Nanobody against a PqqD family protein: a mutation-by-mutation walkthrough

The target is a PqqD family protein from an Acidimicrobiia bacterium, and the binder is a nanobody of 126 residues. Both chains are numbered sequentially from their first residue, so the nanobody numbers follow no antibody scheme.

Target sequence: MTKVGPTAEHLIETEVGGDISLYDPTSERVVVLNATASDIWRLCDGEQTLDEVIDLIAKAYDQRPDEIRPHVTTTIEQFREEGFLVS

Starting nanobody: QVQLQESGGGLVMTGGSLRLSCAVSGRTGDIFAVAWFRQAPGKEREFVSGMLWNGDGTYSADSVKDRFTISRDKTKNTVYLQMNSLKPEDTAVYYCAAAADIGGVTINSRDEYDYWGQGTQVTVSS

Structure prediction before any mutation:
């Protein structure tokens, strides 16, 4: 039962119009997440499994979990590849 | 496909101002962010200023954030760069770029932009 997150401590988060902006001071990168990625990011708190995140996103967007699973999974994998998540 | 065309470059004296324009056409519904980059001779193309296409966020490099302002005319699909208090180090070819919405964008990374204009030369003389 692997949990997603929490988010990396070095990132500085801001929110503009509902979209999350992440400043990484180690690389000086400014990453702006679209609306869907921002919602997924907010759920990466270290308390939820991937399946729980998928279920919550599916409910929020009125979609079936199996339809949204590839998108959520890819987004979280990208967060991990960038070093944005502790786990 | 998205097409970008810059205009408004030219020769200006130190302390002067220019406004660059970028006409954006094609499948503009797929755009997440637009930005200006610049490239001086012998240097890498560097981020100047960027904005969300359909949002309120604007972002500028520290070296220009008090002098340059990015904006957009929502009725014409035109992006502007207002450049004030110009310095010789601002001399460069300025490029307009657009990034597709694939979940997010590192707005200050040139590698994340899918569409580019041809560039417009800005020369700031002493």
């Amino acid at each position: 039962m692997t949990k997603v997150g929490p988010t990396a401590e070095h990132l500085i988060e801001t929110e503009v119009g509902g979209d999350i902006s992440l400043y990484d001071p180690t690389s000086e990168r400014v990453v702006v997440l679209n609306a869907t990625a921002s919602d997924i990011w907010r759920l990466c708190d270290g308390e939820q499994t991937l399946d729980e995140v998928i279920d919550l996103i599916a409910k929020a967007y009125d979609q079936r979990p199996d339809e949204i699973r590839p998108h959520v999974t890819t987004t979280i994998e990208q967060f991990r590849e960038e070093g944005f998540l502790v786990s | 496909q998205v097409q970008l065309q810059e205009s408004g470059g030219g020769l200006v004296m130190t302390g002067g101002s220019l406004r660059l324009s970028c006409a954006v056409s094609g499948r503009t519904g797929d755009i997440f962010a637009v930005a200006w980059f610049r490239q001086a001779p012998g240097k890498e193309r560097e981020f100047v200023s960027g904005m969300l296409w359909n949002g309120d966020g604007t972002y500028s490099a520290d070296s220009v954030k008090d002098r340059f302002t990015i904006s957009r005319d929502k009725t014409k699909n035109t992006v502007y760069l207002q450049m004030n208090s110009l310095k010789p180090e601002d001399t460069a070819v300025y490029y307009c770029a657009a990034a597709a919405d694939i979940g997010g964008v590192t707005i200050n990374s040139r590698d994340e932009y899918d569409y580019w204009g041809q560039g417009t030369q800005v020369t700031v003389s002493s």

The nanobody sits on a target strand running from Glu28 to Leu33, plus Asn34 just after it. CDR3 does much of the work. The backbones of its Gly103, Val105 and Ile107 hydrogen-bond with the backbones of target Asn34, Val32 and Val30, much as a neighboring strand would. Around them, Asp101 hydrogen-bonds to Asn34, Thr106 hydrogen-bonds to Arg29, and the Asn108 side chain reaches the backbone of Glu28 and Val30. CDR1 adds Phe32, against Val32 and Asn34. CDR2 adds Leu52, against Val32, and Tyr59, against Val30 and Val32. Structures and binding outcomes alike are predictions computed from models of the two proteins together; nothing here is measured.

The first variant carries Tyr59→Ser in CDR2. It is computed to be strongly unfavorable, so the starting design remains the working design. Tyr59 lies on target Val30 and Val32, and with serine the model no longer settles on a reliable placement. A likely reason is that serine is too small and too polar to replace an aromatic ring on two valines.

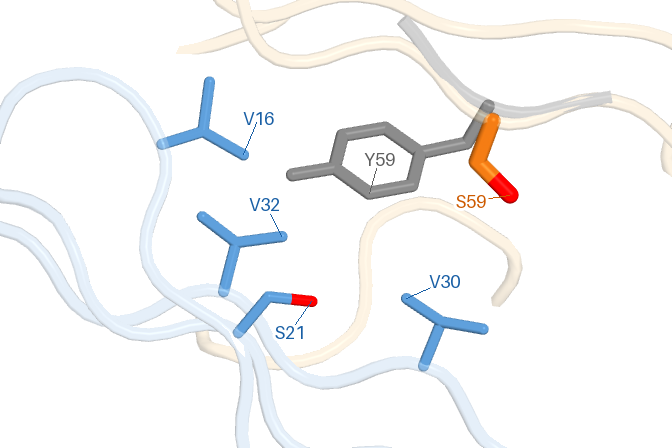
Tyr59→Ser laid onto the earlier design's pose, with the old side chain in gray, the new one in orange, and target residues Val16, Ser21, Val30 and Val32 in blue. The close-ups each come from a single predicted structure, whose polar contacts are dashed; the description keeps to bonds found in a majority of the models.

Next, the same position takes Tyr59→Phe. This mutation is predicted to improve binding, and the variant becomes the working design. Phe59 keeps the contacts with Val30 and Val32 and adds target Val16, while Ile107 of the binder loses its packing on Val30. The two side chains differ only by a hydroxyl, so the gain probably reflects a less polar ring suiting a patch of valines.

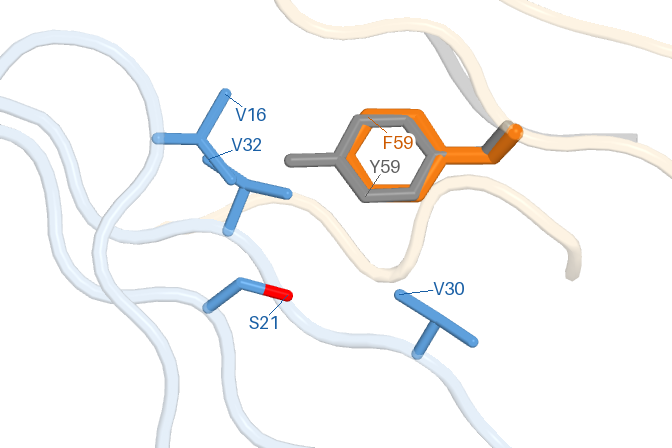
Tyr59→Phe in CDR2, with target residues Val16, Ser21, Val30 and Val32.

Ser109→Val, near the end of the CDR3 contact stretch, is predicted to leave binding about unchanged, and the working design stays as it was. Ser109 has no lasting contact with the target. Val109 does rest on target Arg29, and Ile107 regains Val30, yet neither seems to count for much. Perhaps a small greasy side chain gains little from a charged partner.

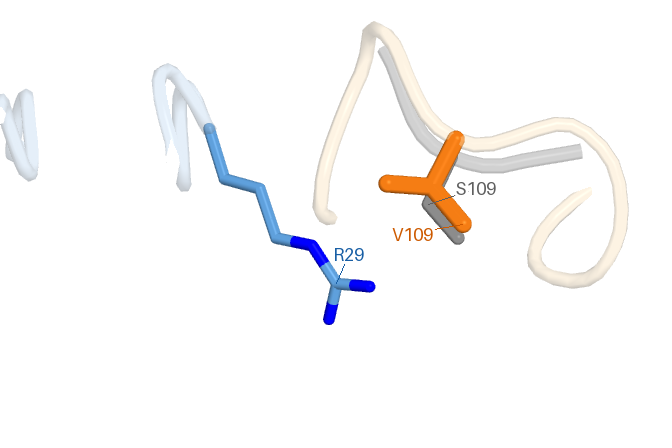
Ser109→Val in CDR3, with target residue Arg29.

Leu52→Tyr, in CDR2, is computed to be highly unfavorable and is not kept. In the working design Leu52 packs against target Val16 and Val32. With tyrosine there, the modeled complex loses any dependable arrangement. The larger, more polar ring may simply not fit where leucine does.

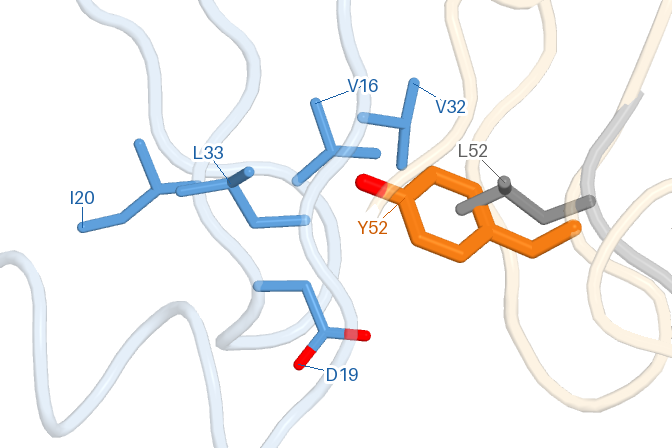
Leu52→Tyr in CDR2, with target residues Val16, Asp19, Ile20, Val32 and Leu33.

Attention turns to the start of the CDR3 contacts with Asp101→Gly. The variant is predicted to impair binding severely, and the working design is unchanged. Asp101 hydrogen-bonds to target Asn34 and packs on it. Glycine has no side chain to do either, and the model can't place the nanobody with confidence. Losing a polar partner for Asn34 is the plausible cause.

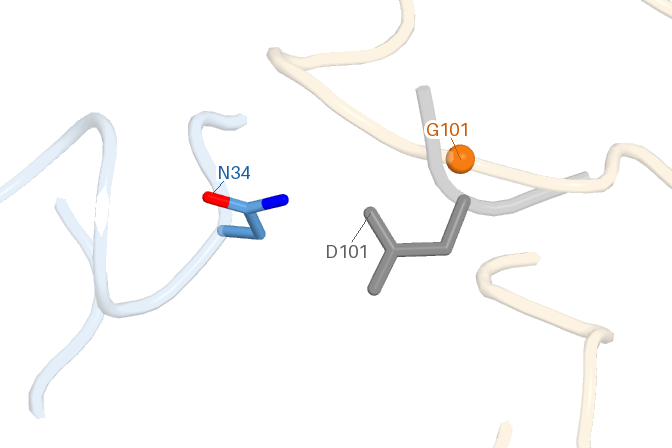
Asp101→Gly in CDR3, with target residue Asn34.

Asp101→Pro tries a different side chain at that position. It too is computed to be strongly unfavorable, and it is set aside. Pro101 keeps no lasting contact with the target, although the backbone of neighboring Gly103 picks up a hydrogen bond to Asn34. That addition evidently doesn't compensate, perhaps because proline's side chain can't hydrogen-bond.

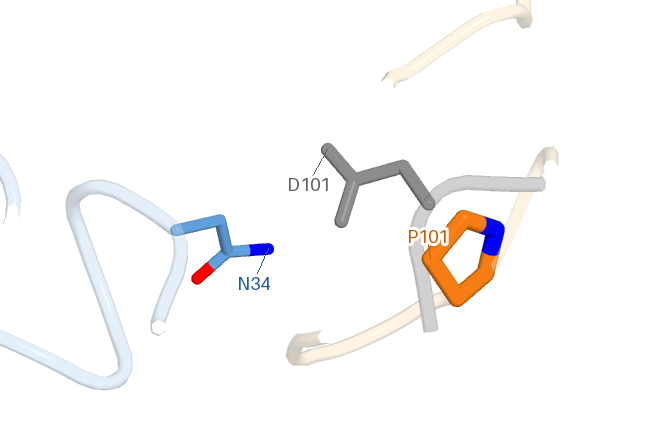
Asp101→Pro in CDR3, with target residue Asn34.

Val105→Ile, in the middle of CDR3, is predicted to impair binding, though less drastically than the previous variant, and the working design stands. The backbone hydrogen bonding with target Val32 is the same before and after, and Ile107 even gains packing on Val30. The contacts therefore don't explain the loss; the slightly larger side chain may be harder to accommodate, but that is only a guess.

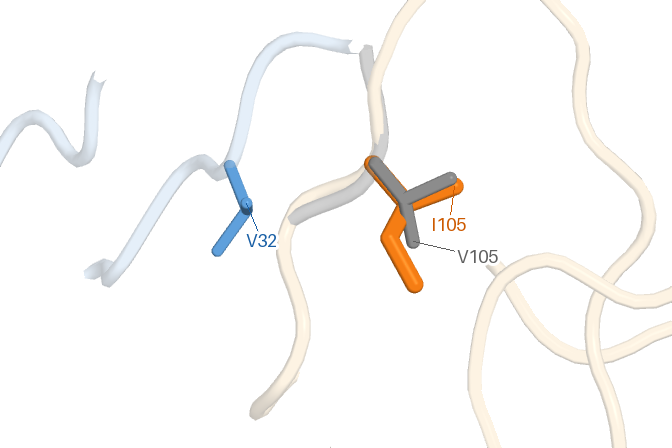
Val105→Ile in CDR3, with target residue Val32.

Asp101→Ala goes back to the position facing Asn34. Binding is predicted to suffer badly, and the mutation is dropped. As with glycine, the hydrogen bond to Asn34 and the packing on it disappear, and no trustworthy pose emerges. Alanine is small and nonpolar, so it presumably offers Asn34 nothing in exchange.

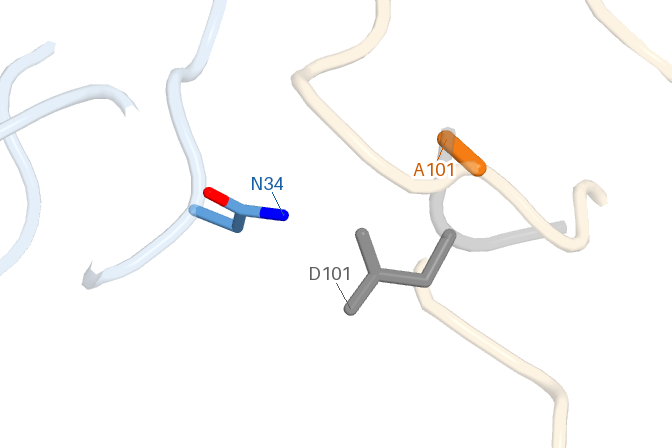
Asp101→Ala in CDR3, with target residue Asn34.

Leu52→Ser puts a small polar residue in CDR2. This is computed to be very unfavorable, and the working design keeps its leucine. Ser52 only grazes target Val32 and no longer reaches Val16. Phe32 gains Leu33 and Ile107 gains Val30, but Asp101 loses its packing on Asn34. The likeliest reason for the drop is that serine can't replace leucine's greasy bulk between those valines and the binder.

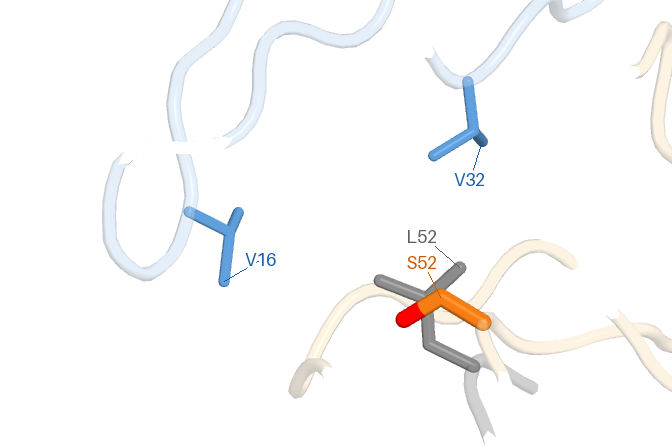
Leu52→Ser in CDR2, with target residues Val16 and Val32.

Ile102→Ala, next to Asp101 in CDR3, is predicted to improve binding and is carried forward. Neither the isoleucine nor the alanine has a lasting contact with the target, and no other contact changes. The interface gives no explanation here. The smaller, less greasy side chain might suit the loop itself, but the contacts can't confirm it.

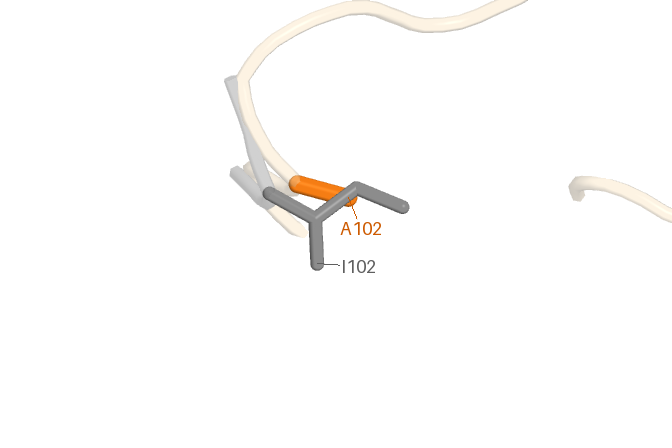
Ile102→Ala in CDR3, with no target residue close enough to be drawn.

Asn108→Ile, toward the far end of the CDR3 contacts, is computed to be strongly unfavorable, so asparagine stays. The side chain of Asn108 hydrogen-bonds to the backbone of target Glu28 and Val30 and packs on Arg29 and Val30. Ile108 instead packs on Val30 and Val32 and pairs with Val30 through its backbone. The whole pose shifts: Phe32 and Asp101 lose packing on Asn34, the backbone pairing with Asn34 passes from Gly103 to Gly104, and the binder's Asp62 comes near Glu28, which carries the same charge. Phe59 does gain Ser21. Isoleucine's inability to make the side-chain hydrogen bonds is a reasonable explanation for the loss.

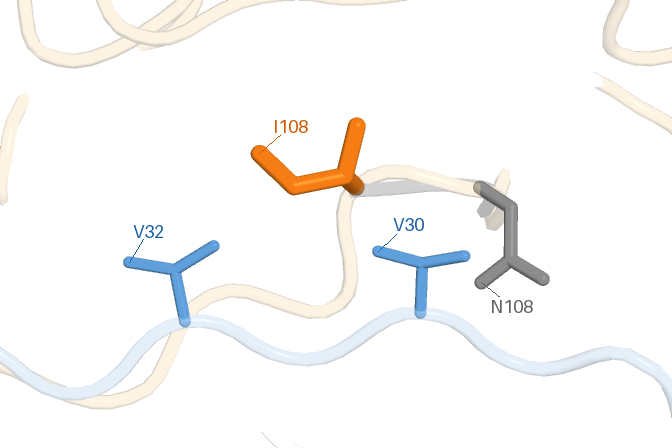
Asn108→Ile in CDR3, with the old binder laid onto the new pose and target residues Val30 and Val32.

Gly103→Ala, in CDR3, is predicted to improve binding and joins the working design. Ala103 keeps the backbone hydrogen bonding with target Asn34 that Gly103 has. The backbone of Ala102 now hydrogen-bonds to Asn34 as well, while Asp101 gives up its packing there but keeps its hydrogen bond. The extra hydrogen bond may account for the gain.

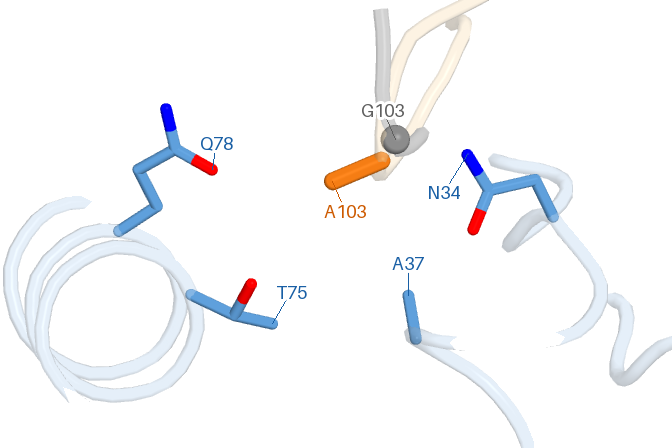
Gly103→Ala in CDR3, with target residues Asn34, Ala37, Thr75 and Gln78.

Gly104→Leu, one residue along, is computed to be favorable, and this variant becomes the working design. Gly104 has only a glancing touch with target Val31, Val32 and Leu33. Leu104 packs on Val31 and Leu33 of the strand, on Gln78 and Phe79 of a helix, and on Phe84 in a loop. The improvement probably comes from a greasy side chain filling a mostly greasy area that glycine leaves uncovered.

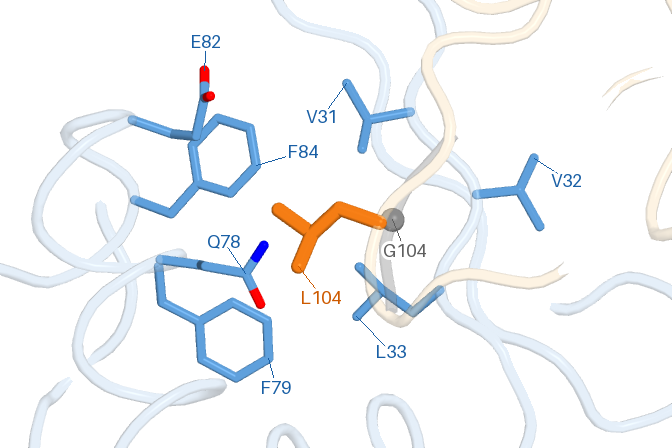
Gly104→Leu in CDR3, with target residues Val31, Val32, Leu33, Gln78, Phe79, Glu82 and Phe84.

Ala100→Lys, at the front of CDR3, is predicted to make no real difference, and it is not adopted. Neither alanine nor lysine holds a contact with the target. The added positive charge finds no partner across the interface, which fits the flat result.

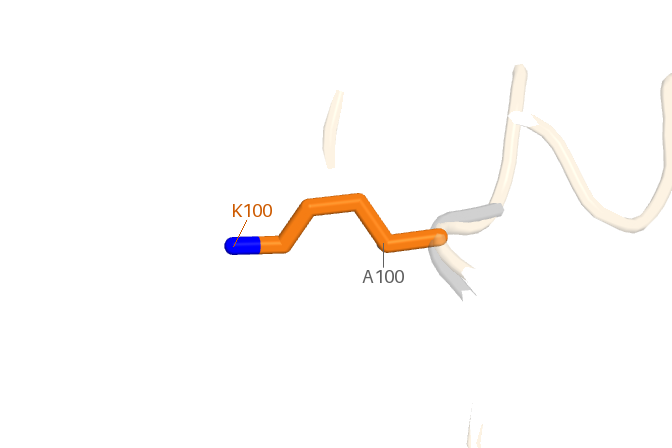
Ala100→Lys in CDR3, with no target residue close enough to be drawn.

Asn54→Asp, in CDR2, is likewise computed to be neutral, and the working design doesn't change. Position 54 has no lasting contact with the target in either form, so a new negative charge there presumably has little to act on.

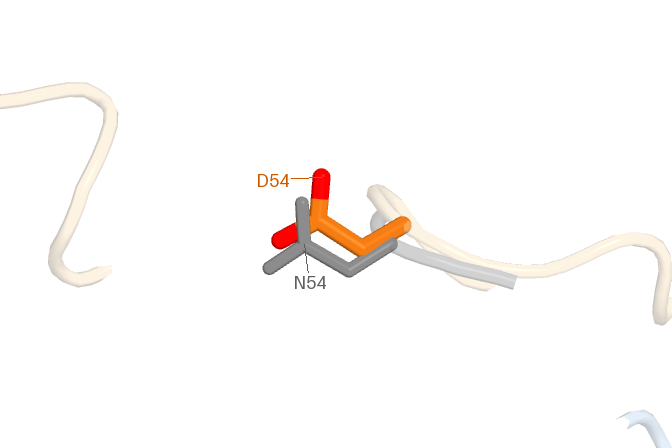
Asn54→Asp in CDR2, with no target residue close enough to be drawn.

Asp101→Asn returns to the partner of Asn34. Predicted binding is about level with that of the working design, which keeps its aspartate. Both side chains hydrogen-bond to Asn34. They are similar in size, and both are polar, so the negative charge itself seems to matter little here.

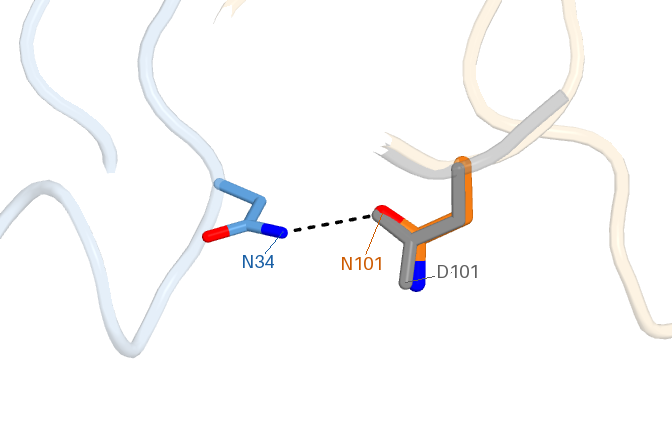
Asp101→Asn in CDR3, with target residue Asn34.

Phe32→Trp, in CDR1, is predicted to impair binding severely and is rejected. Trp32 keeps Phe32's packing on target Val32 and Asn34 and adds Leu33. Elsewhere, though, Leu52 loses Val16 and Asp101 loses its hydrogen bond to Asn34, while Ile107 gains Val30. The larger ring system may be pushing its neighbors out of good positions.

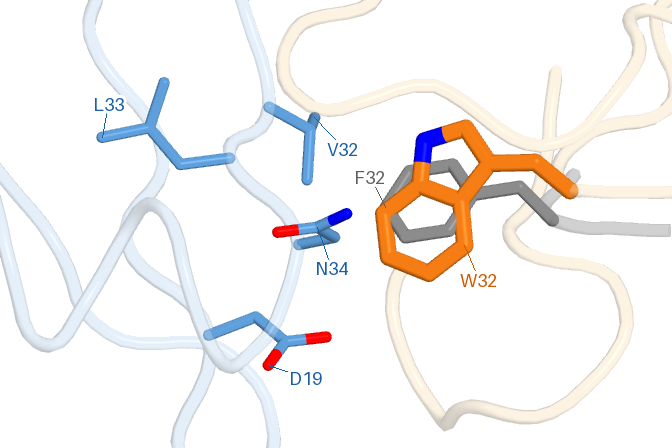
Phe32→Trp in CDR1, with target residues Asp19, Val32, Leu33 and Asn34.

Gly57→Ala, in CDR2, is computed to be neither better nor worse in any clear way, and glycine is retained. Gly57 just brushes target Val16, whereas Ala57 packs on it. At the same time Leu52 loses its own packing on Val16. One greasy contact seems to be traded for another, which would fit the even result.

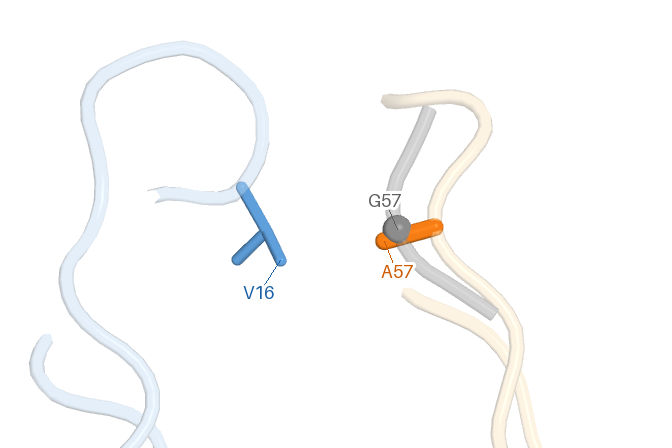
Gly57→Ala in CDR2, with target residue Val16.

The best design overall is therefore the starting nanobody with Tyr59→Phe, Ile102→Ala, Gly103→Ala and Gly104→Leu. It is predicted to bind far better than the starting design, and its modeled interface is a confident one.

Final nanobody: QVQLQESGGGLVMTGGSLRLSCAVSGRTGDIFAVAWFRQAPGKEREFVSGMLWNGDGTFSADSVKDRFTISRDKTKNTVYLQMNSLKPEDTAVYYCAAAADAALVTINSRDEYDYWGQGTQVTVSS

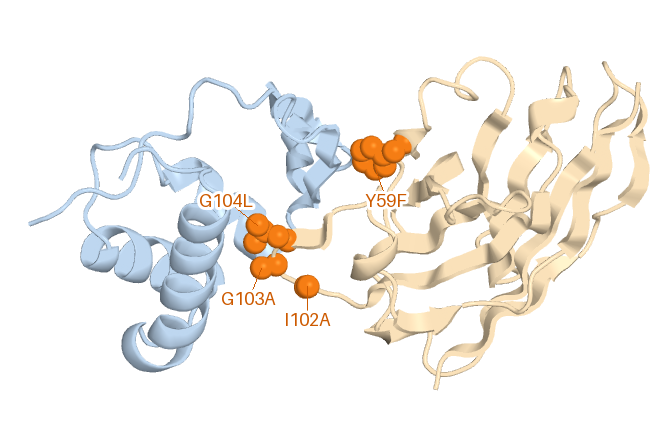
The whole final complex, with the target in pale blue, the binder in pale orange, and the side chains that differ from the start as orange spheres.

What does this target want from a binder? The predictions favor greasy side chains of the right size over its valine-rich strand. Position 59 does best with phenylalanine, tolerates tyrosine, and fails with serine. Position 52 wants leucine; neither a bulky tyrosine nor a small serine replaces it. Position 32 favors phenylalanine over the larger tryptophan, even though tryptophan touches more of the target. Position 104 gains from leucine, which reaches the strand, the helix and Phe84 together.

The polar spots are just as particular. Position 101 needs a side chain that can hydrogen-bond to Asn34: aspartate and asparagine serve about equally, while glycine, alanine and proline all fare badly. Position 108 favors asparagine, which hydrogen-bonds to the backbone of Glu28 and Val30; isoleucine loses that and shifts the pose. Thr106, which hydrogen-bonds to Arg29, is never varied, so its importance is untested.

Along the CDR3 backbone, alanine is favored over glycine at 103, and valine over isoleucine at 105, although the reason at 105 stays unclear. Alanine is also favored over isoleucine at 102, again without an explanation from the contacts. Changes at 54, 57, 100 and 109 matter little in the forms tried. The things to avoid are small or polar replacements on the valines, oversized rings at 32 and 52, and the loss of hydrogen-bonding side chains at 101 and 108. A new contact is no guarantee of a gain, especially when neighboring residues lose theirs.